Designing a minibinder against an iron-sulfur cluster assembly protein

The target, an iron-sulfur cluster assembly protein from Haptolina ericina: MMMTRTLATRSVGFSRTALACARRGYHERIVDHYEAPRNVGSMDKKDPTVGTGLVGAPACGDVMKLQMKFGPDGRVEEAVFKTFGCGSAIASSSYTTEWVKGKTMEECATIENKDIAAHLKLPPVKLHCSMLAEDAVKAAIKDYKHKQTQLAEASGSSS

The starting binder, 63 residues long: PSADELLAAFDARFGEREPEAVELFREYFEQLVKQYGGDEEAALREFREFMRQAFEREEAALQ

This is the structural model for those sequences.
């Protein structure tokens, strides 16, 4: 059956793309995250408890938005993503949102693309997808820290 | 073409299959402008390459 590209955003289930991934010999972890992506969605980027990481690879046409909401205990309460790209990029995003849940900002900052790639068994030609996921998490942390600094300055504290 | 013209063209061609893509792409363009220190022309050059790749991928998927 001829290859048919289905929706890149993961708010909709889809079986034809999962079948195509299995036929290319992708590891079952990639297929699982691609067929049943976790945490597809978005949050208000202006919410000061939300860190947003938006990264892309223009030469490949991949873009990944990852958002993490930090609770009062400093741990990730919720993580969501929207990704336009290949199945490996979507799988990397999906896995990463599961991995960061419950972690502190310091723990999230230890993320490495090699660990993402190893978990998903990414083929060598797709390793850039795990690099985008690492970059997205780090960008989200940077955004969150920036917002927290702005809030502290806006509170009118004298020092 | 401008970023708005590229986004409109993508939405007109692929919006039924990719209803949420244009908003994501617009956010990406805004991020590129920020990365280039407000230099929209430099951001647009990179965004055009991204959009070209996105168009090609979606066109191939229609076969």
């Amino acid at each position: 059956m001829m290859m048919t590209r289905t929706l890149a955003t993961r708010s909709v289930g889809f079986s034809r793309t999962a079948l195509a991934c299995a036929r290319r010999g992708y590891h079952e972890r990639i297929v699982d995250h691609y067929e049943a992506p976790r945490n597809v969605g978005s949050m208000d980027k202006k919410d000061p408890t939300v860190g947003t990481g938006l990264v892309g690879a223009p030469a490949c046409g991949d873009v990944m938005k990852l958002q993490m909401k930090f609770g009062p205990d400093g741990r990730v309460e919720e993580a969501v993503f929207k990704t336009f790209g290949c199945g490996s990029a979507i799988a990397s995003s999906s896995y990463t949102t599961e991995w960061v849940k419950g972690k502190t900002m310091e723990e999230c900052a230890t993320i490495e693309n090699k660990d993402i790639a190893a978990h998903l068994k990414l083929p060598p030609v797709k390793l850039h997808c795990s690099m985008l996921a690492e970059d997205a998490v780090k960008a989200a942390i940077k955004d969150y820290k920036h917002k927290q600094t702005q809030l502290a300055e806006a509170s009118g504290s004298s020092s | 073409p401008s970023a708005d013209e590229l986004l409109a063209a993508f939405d007109a061609r692929f919006g039924e299959r990719e209803p949420e893509a244009v908003e994501l792409f617009r956010e990406y363009f805004e991020q590129l402008v920020k990365q280039y220190g407000g230099d929209e022309e430099a951001a647009l050059r990179e965004f055009r390459e991204f959009m070209r790749q996105a168009f090609e991928r979606e066109e191939a998927a229609l076969q």

The site centers on target strands bearing L54, V63, K65, K82 and F84, together with the loop from P58 to C60. The binder initially sets its second helix against the strands and its third against the loop. All structures and outcomes here are computed, and none is measured in a laboratory. Each mutant is compared with the reference, the best design so far, and replacements are always in the binder.

1. The first mutant combines Q53->T and E56->R in helix 3. Q53 lies against target A59 and C60, while E56 has no steady contact. Predicted binding is improved, and both replacements enter the reference. The binder shifts, and T53 hydrogen-bonds to the target's P58 backbone while touching C60 and G61. R56 makes no lasting contact, so the short polar threonine is the likelier contributor.

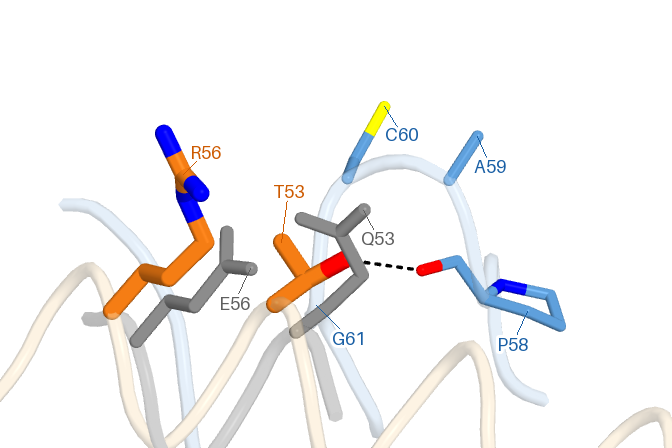
Q53->T and E56->R near target P58, A59, C60 and G61, with old side chains gray, new ones orange and target residues blue. The close-ups each come from a single predicted structure, whose polar contacts are dashed; the discussion ignores those that don't recur across predictions.

2. L24->Y alters a helix 2 residue resting on target V63, T83 and F84, and T53->K alters the partner of target P58. This mutant scores far below the reference. Y24 hydrogen-bonds to the target's K82 backbone but leaves T83 and F84, and K53 lacks the bond to P58. Either loss could be responsible.

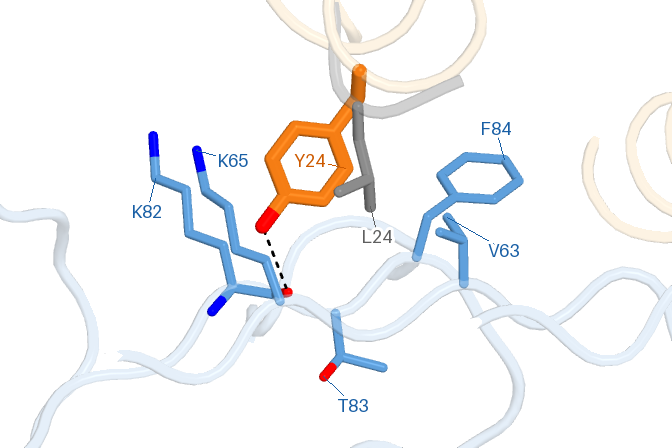
L24->Y with target V63, K65, K82, T83 and F84.

3. F25->M is paired with E49->A. F25 covers target V63 and F84, and E49 leans on target P58. Predicted affinity is lower. M25 keeps both partners, but a flexible chain may fill the space less well than a ring, and A49 hardly reaches the proline.

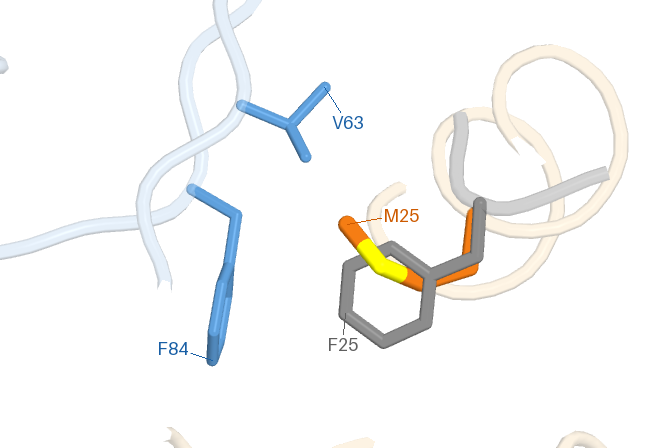
F25->M with target V63 and F84.

4. P19->L changes a loop residue that only grazes target V12, and L24->F changes the leucine on target V63, T83 and F84. The mutant underperforms in silico. L19 meets target R5, and F24 adds target L54, K65 and K82 as the binder moves. These extra contacts do not explain the decline.

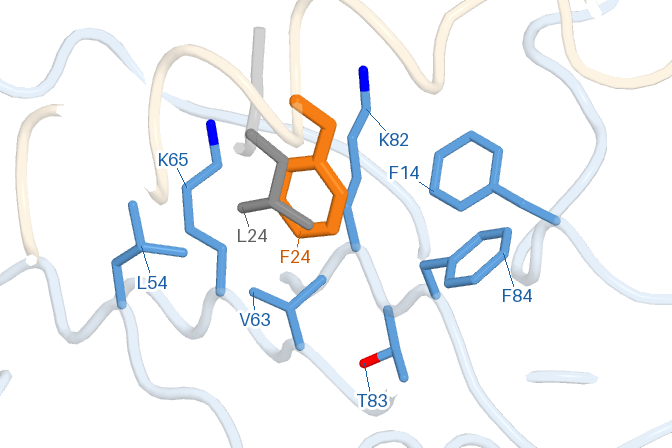
L24->F with target L54, V63, K65, K82, T83 and F84.

5. Next come E18->H, in a loop touching target F84, and F50->V, whose ring spans target P58, G61, D62 and V63. The mutant is predicted to bind better and becomes the reference. H18 stays on F84, while V50 touches only P58 and G61. A smaller side chain may suit the target loop, or the aromatic F84 may prefer histidine to a carboxylate.

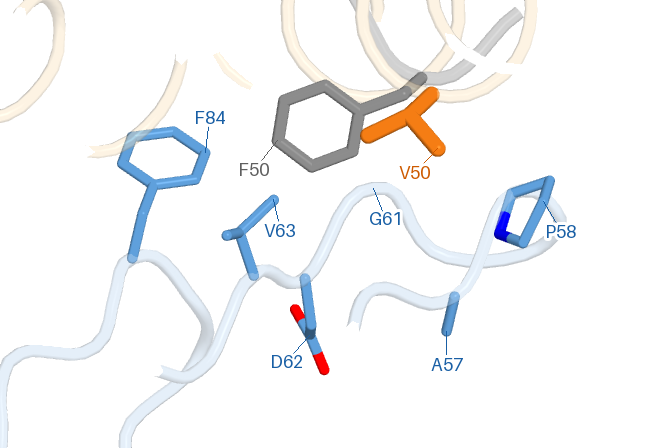
F50->V with target P58, G61, D62, V63 and F84.

6. This mutant carries E16->R, R48->E, A54->N and E59->D. Of the old residues, only A54 has a steady contact, with target F84. It outperforms the reference in silico, and all four are kept. N54 retains F84 and hydrogen-bonds to the target's G61 backbone, D59 forms a salt bridge with target K126, and binder F14 and A21 join the packing around F84. R16 and E48 gain no steady partners, so the two new polar links are the plausible causes.

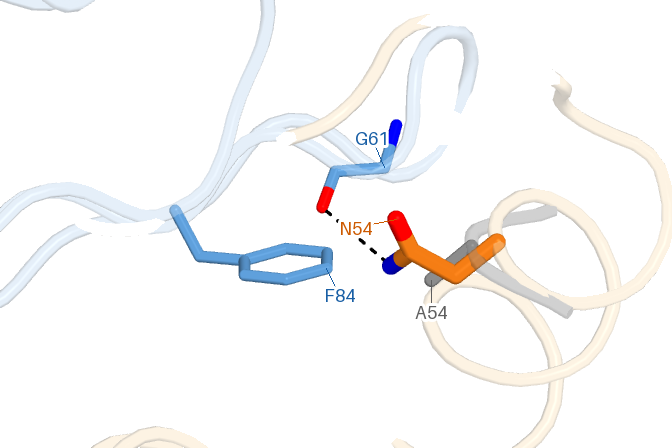
A54->N with target G61 and F84.

7. E20->W and R57->F replace two charged residues. E20 pairs with target K82, while R57 pairs with target D62, hydrogen-bonds to the C60 backbone and lies on G85. Predicted binding is reduced. W20 rests on target K82, T83 and F84, but F57 merely brushes C60. The added packing apparently cannot repay the lost polar links.

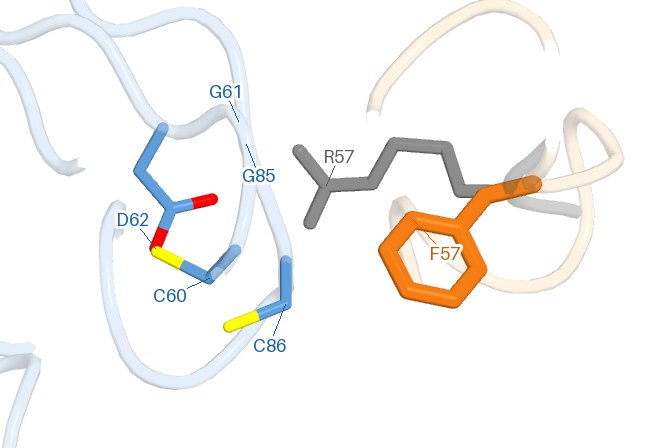
R57->F with target C60, G61, D62, G85 and C86.

8. F14->I, E27->M, E49->A and A61->G come together. F14 touches target F84, E27 pairs with target K65, E49 touches target P58, and A61, in the binder's short terminal strand, bonds backbone to backbone with target G85. The mutant scores below the reference. I14 and G61 preserve their contacts, but M27 trades the salt bridge for target L54, and A49 falls short of P58. Glycine may also loosen the strand.

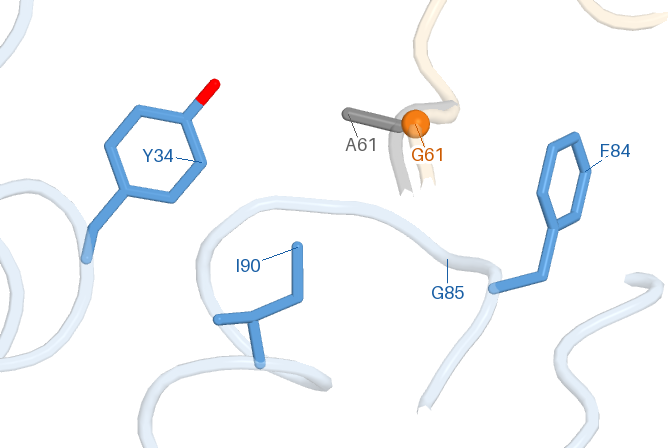
A61->G with target Y34, F84, G85 and I90.

9. Q31->F and Q63->Y introduce aromatic rings. Q31 lies on target L54, and Q63 packs against target F81 and I90 while its backbone bonds to T83. The pair is predicted to bind worse. Those contacts all survive, F31 adds target T52, and Y63 adds target Y34 and P37, so the contacts leave this result unexplained.

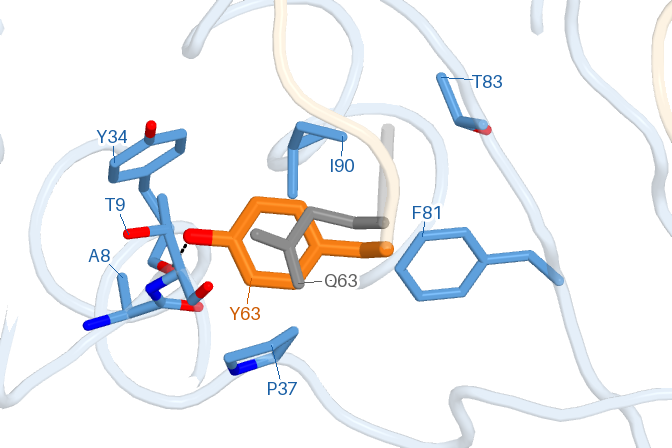
Q63->Y with target Y34, P37, F81, T83 and I90.

10. A21->V and F25->L alter two helix 2 residues that meet target F84, with F25 also on V63. Predicted affinity is far lower. V21 still touches F84, but L25 and binder H18 both lose it. Branched side chains in place of a methyl group and a flat ring probably disturb the fit around this phenylalanine.

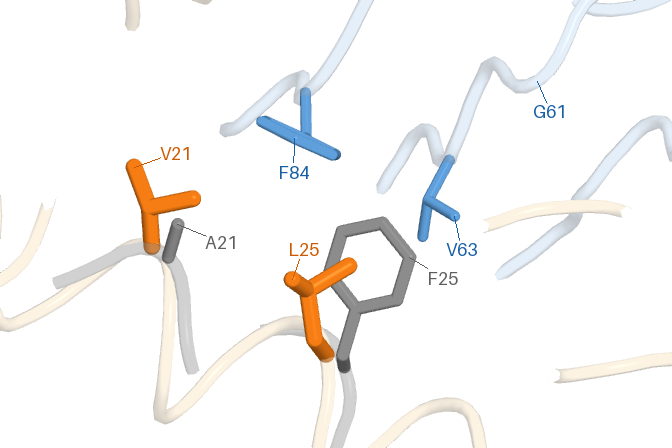
F25->L and A21->V with target G61, V63 and F84.

11. F25->Y adds a hydroxyl to the ring on target V63 and F84, and R57->H replaces the arginine linked to target C60 and D62. Predicted binding is sharply reduced. Y25 keeps its packing and hydrogen-bonds to the target backbone at G61 and V63, but H57 has no steady contact, and binder N54 leaves F84. Losing the arginine likely matters, though the hydroxyl may also crowd its neighbors.

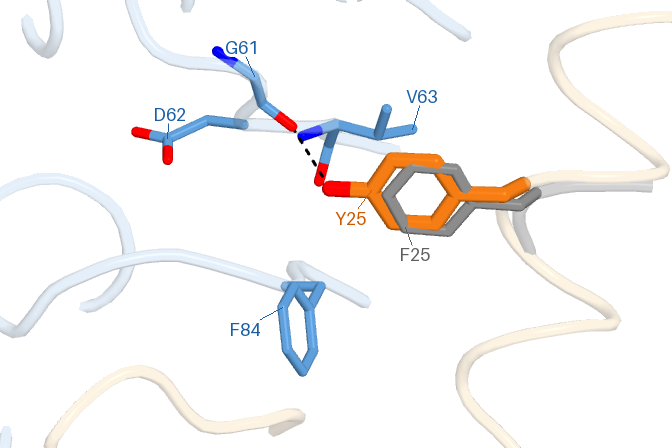
F25->Y with target G61, D62, V63 and F84.

12. E46->Q, on target P58, accompanies R57->F, at the partner of target C60 and D62. The mutant underperforms in silico. Q46 keeps its contact, and this time F57 settles against target C60, G61 and F84. Even when packed, a ring offers neither charge nor hydrogen-bond donor, which probably accounts for the drop.

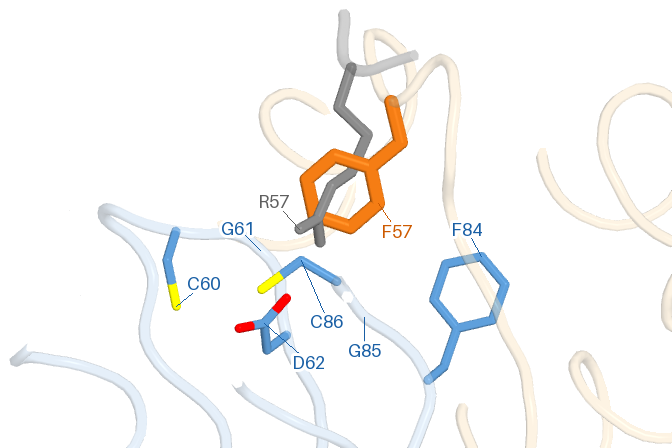
R57->F with target C60, G61, D62, F84, G85 and C86.

13. E20->D and E27->F change the glutamates paired with target K82 and K65. The mutant scores far below the reference. The shorter D20 scarcely reaches K82, and F27 only skims target K45, L54 and K65. Both salt bridges vanish, suggesting that length matters here as well as charge.

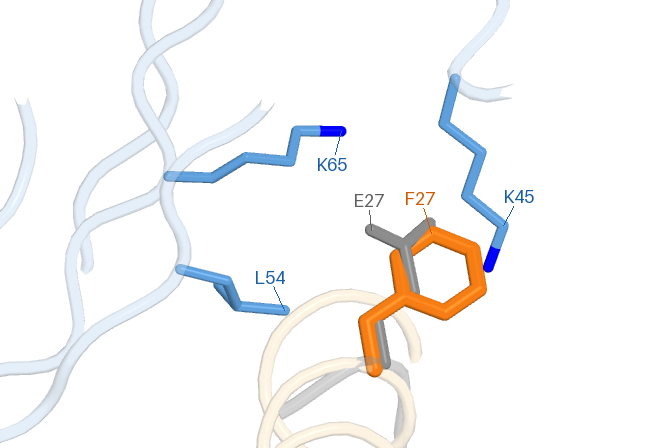
E27->F with target K45, L54 and K65.

14. E20->T and E27->D vary the same two partners of target K82 and K65. Predicted affinity is lower. T20 makes no steady contact, but D27 keeps the bridge to K65 and touches target L54. Retaining one bridge may be why the penalty is milder than in mutant 13.

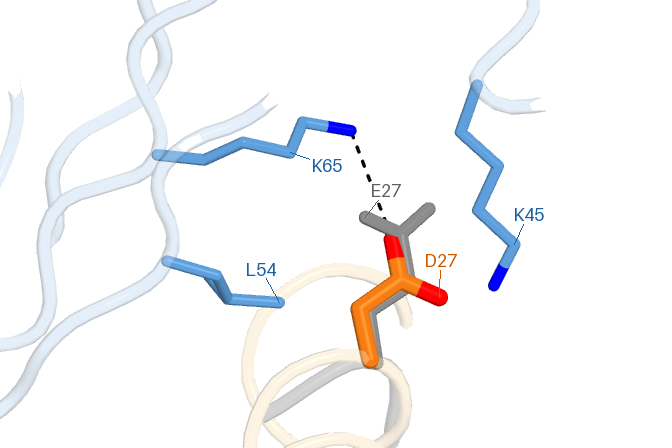
E27->D with target K45, L54 and K65, the old binder overlaid on the new pose.

15. E49->A, V50->T, N54->R and R57->K rework the face that meets target P58, C60, G61, D62 and F84. The mutant is predicted to bind worse. The binder shifts, T50 keeps the valine's contacts, and A49 nearly loses P58. K57 still bonds to target C60, while R54 takes over the salt bridge to D62. Binder F14 and A60 leave F84, so relocating the bridge may come at the expense of packing.

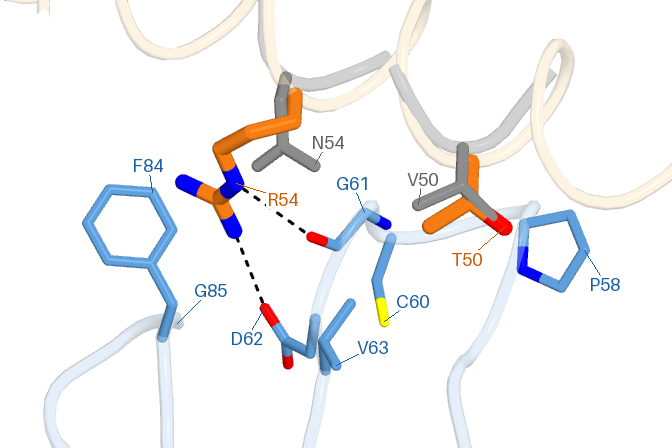
N54->R and V50->T with target P58, C60, G61, D62, V63 and F84.

16. L24->Y, E27->W, A60->L and A61->V all add bulk. L24 sits on target V63 and T83, E27 pairs with target K65, A60 touches target F84 and G85, and A61 bonds to G85. Predicted binding is reduced. L60 and V61 hold their contacts, with V61 adding target I90, but W27 has no steady partner and Y24 moves toward target L54 through G56. The binder's shift also separates E20 from target K82 and F25 from target F84, suggesting that helix 2 accommodates the large rings poorly.

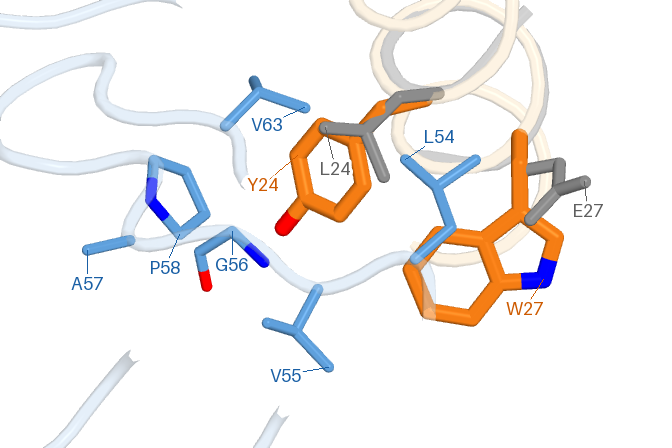
L24->Y and E27->W with target L54, V55, G56 and V63, the old binder overlaid on the new pose.

17. V50->F and N54->A restore two starting residues, where V50 touches target P58 and G61, and N54 bonds to G61 and touches F84. The mutant scores below the reference. F50 regains target D62 and V63, but A54 lacks the hydrogen bond, and binder F14, A21 and A60 lose F84 as the pose changes. This supports valine and asparagine as a pair, without separating their effects.

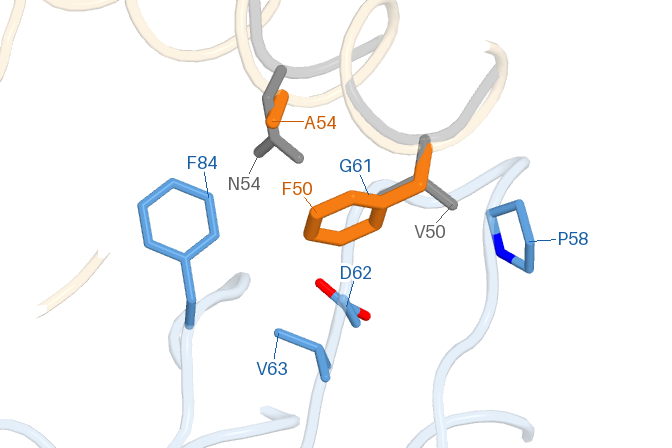
V50->F and N54->A with target P58, G61, D62, V63 and F84, the old binder overlaid on the new pose.

18. A60->K and Q63->L change residues lying on target F84 and G85, and on target F81 and I90, respectively. Predicted affinity is lower. L63 keeps its contacts and adds target P37. K60 bonds to target C60 and pairs with D62, while binder R57 loses that bridge and ends up near the like-charged target K126. The two basic side chains seem to compete for one aspartate.

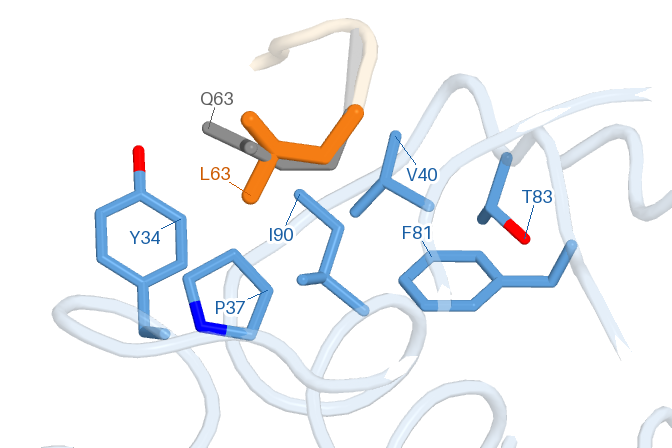
Q63->L with target P37, F81, T83 and I90.

The best design overall is mutant 6, which carries Q53->T, E56->R, E18->H, F50->V, E16->R, R48->E, A54->N and E59->D. It has a confidently modelled interface and is predicted to bind far better than the start.

Its sequence: PSADELLAAFDARFGRRHPEAVELFREYFEQLVKQYGGDEEAALREFEEVMRTNFRREDAALQ

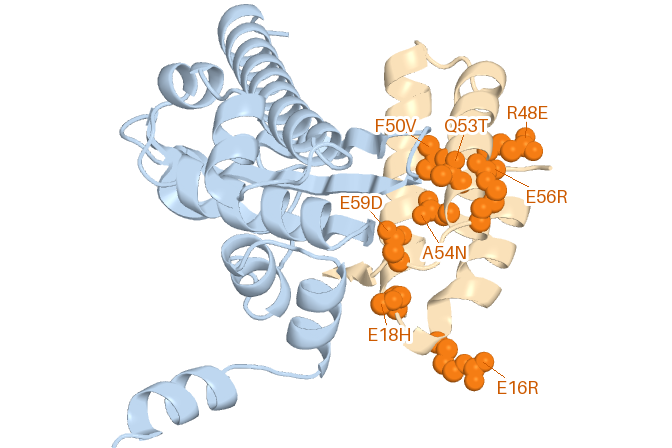
The final complex, with the target pale blue, the binder pale orange and side chains that differ from the start as orange spheres.

The predictions favor a close-fitting, largely nonpolar surface around target F84 and V63, supplied by binder F10, F14, H18, A21, L24, F25 and Y28. Along the target's P58 to G61 stretch, they favor compact valine at binder position 50 and short hydrogen-bonding side chains at 53 and 54. Complementary charges surround this core: binder E20, E27, E30 and D59 meet target K82, K65, K45 and K126, and binder R57 reaches both target D62 and the C60 backbone. The binder's tail, with alanine at 60 and 61 and glutamine at 63, adds backbone bonds to target G85 and T83.

The same predictions argue against aromatic rings at binder positions 20, 24 and 27, against replacing F25 or R57, and against a second positive charge competing for target D62. Because every mutant changes several residues, these preferences are inferences, strongest where a position is varied repeatedly. Extra contacts alone do not reliably raise predicted affinity.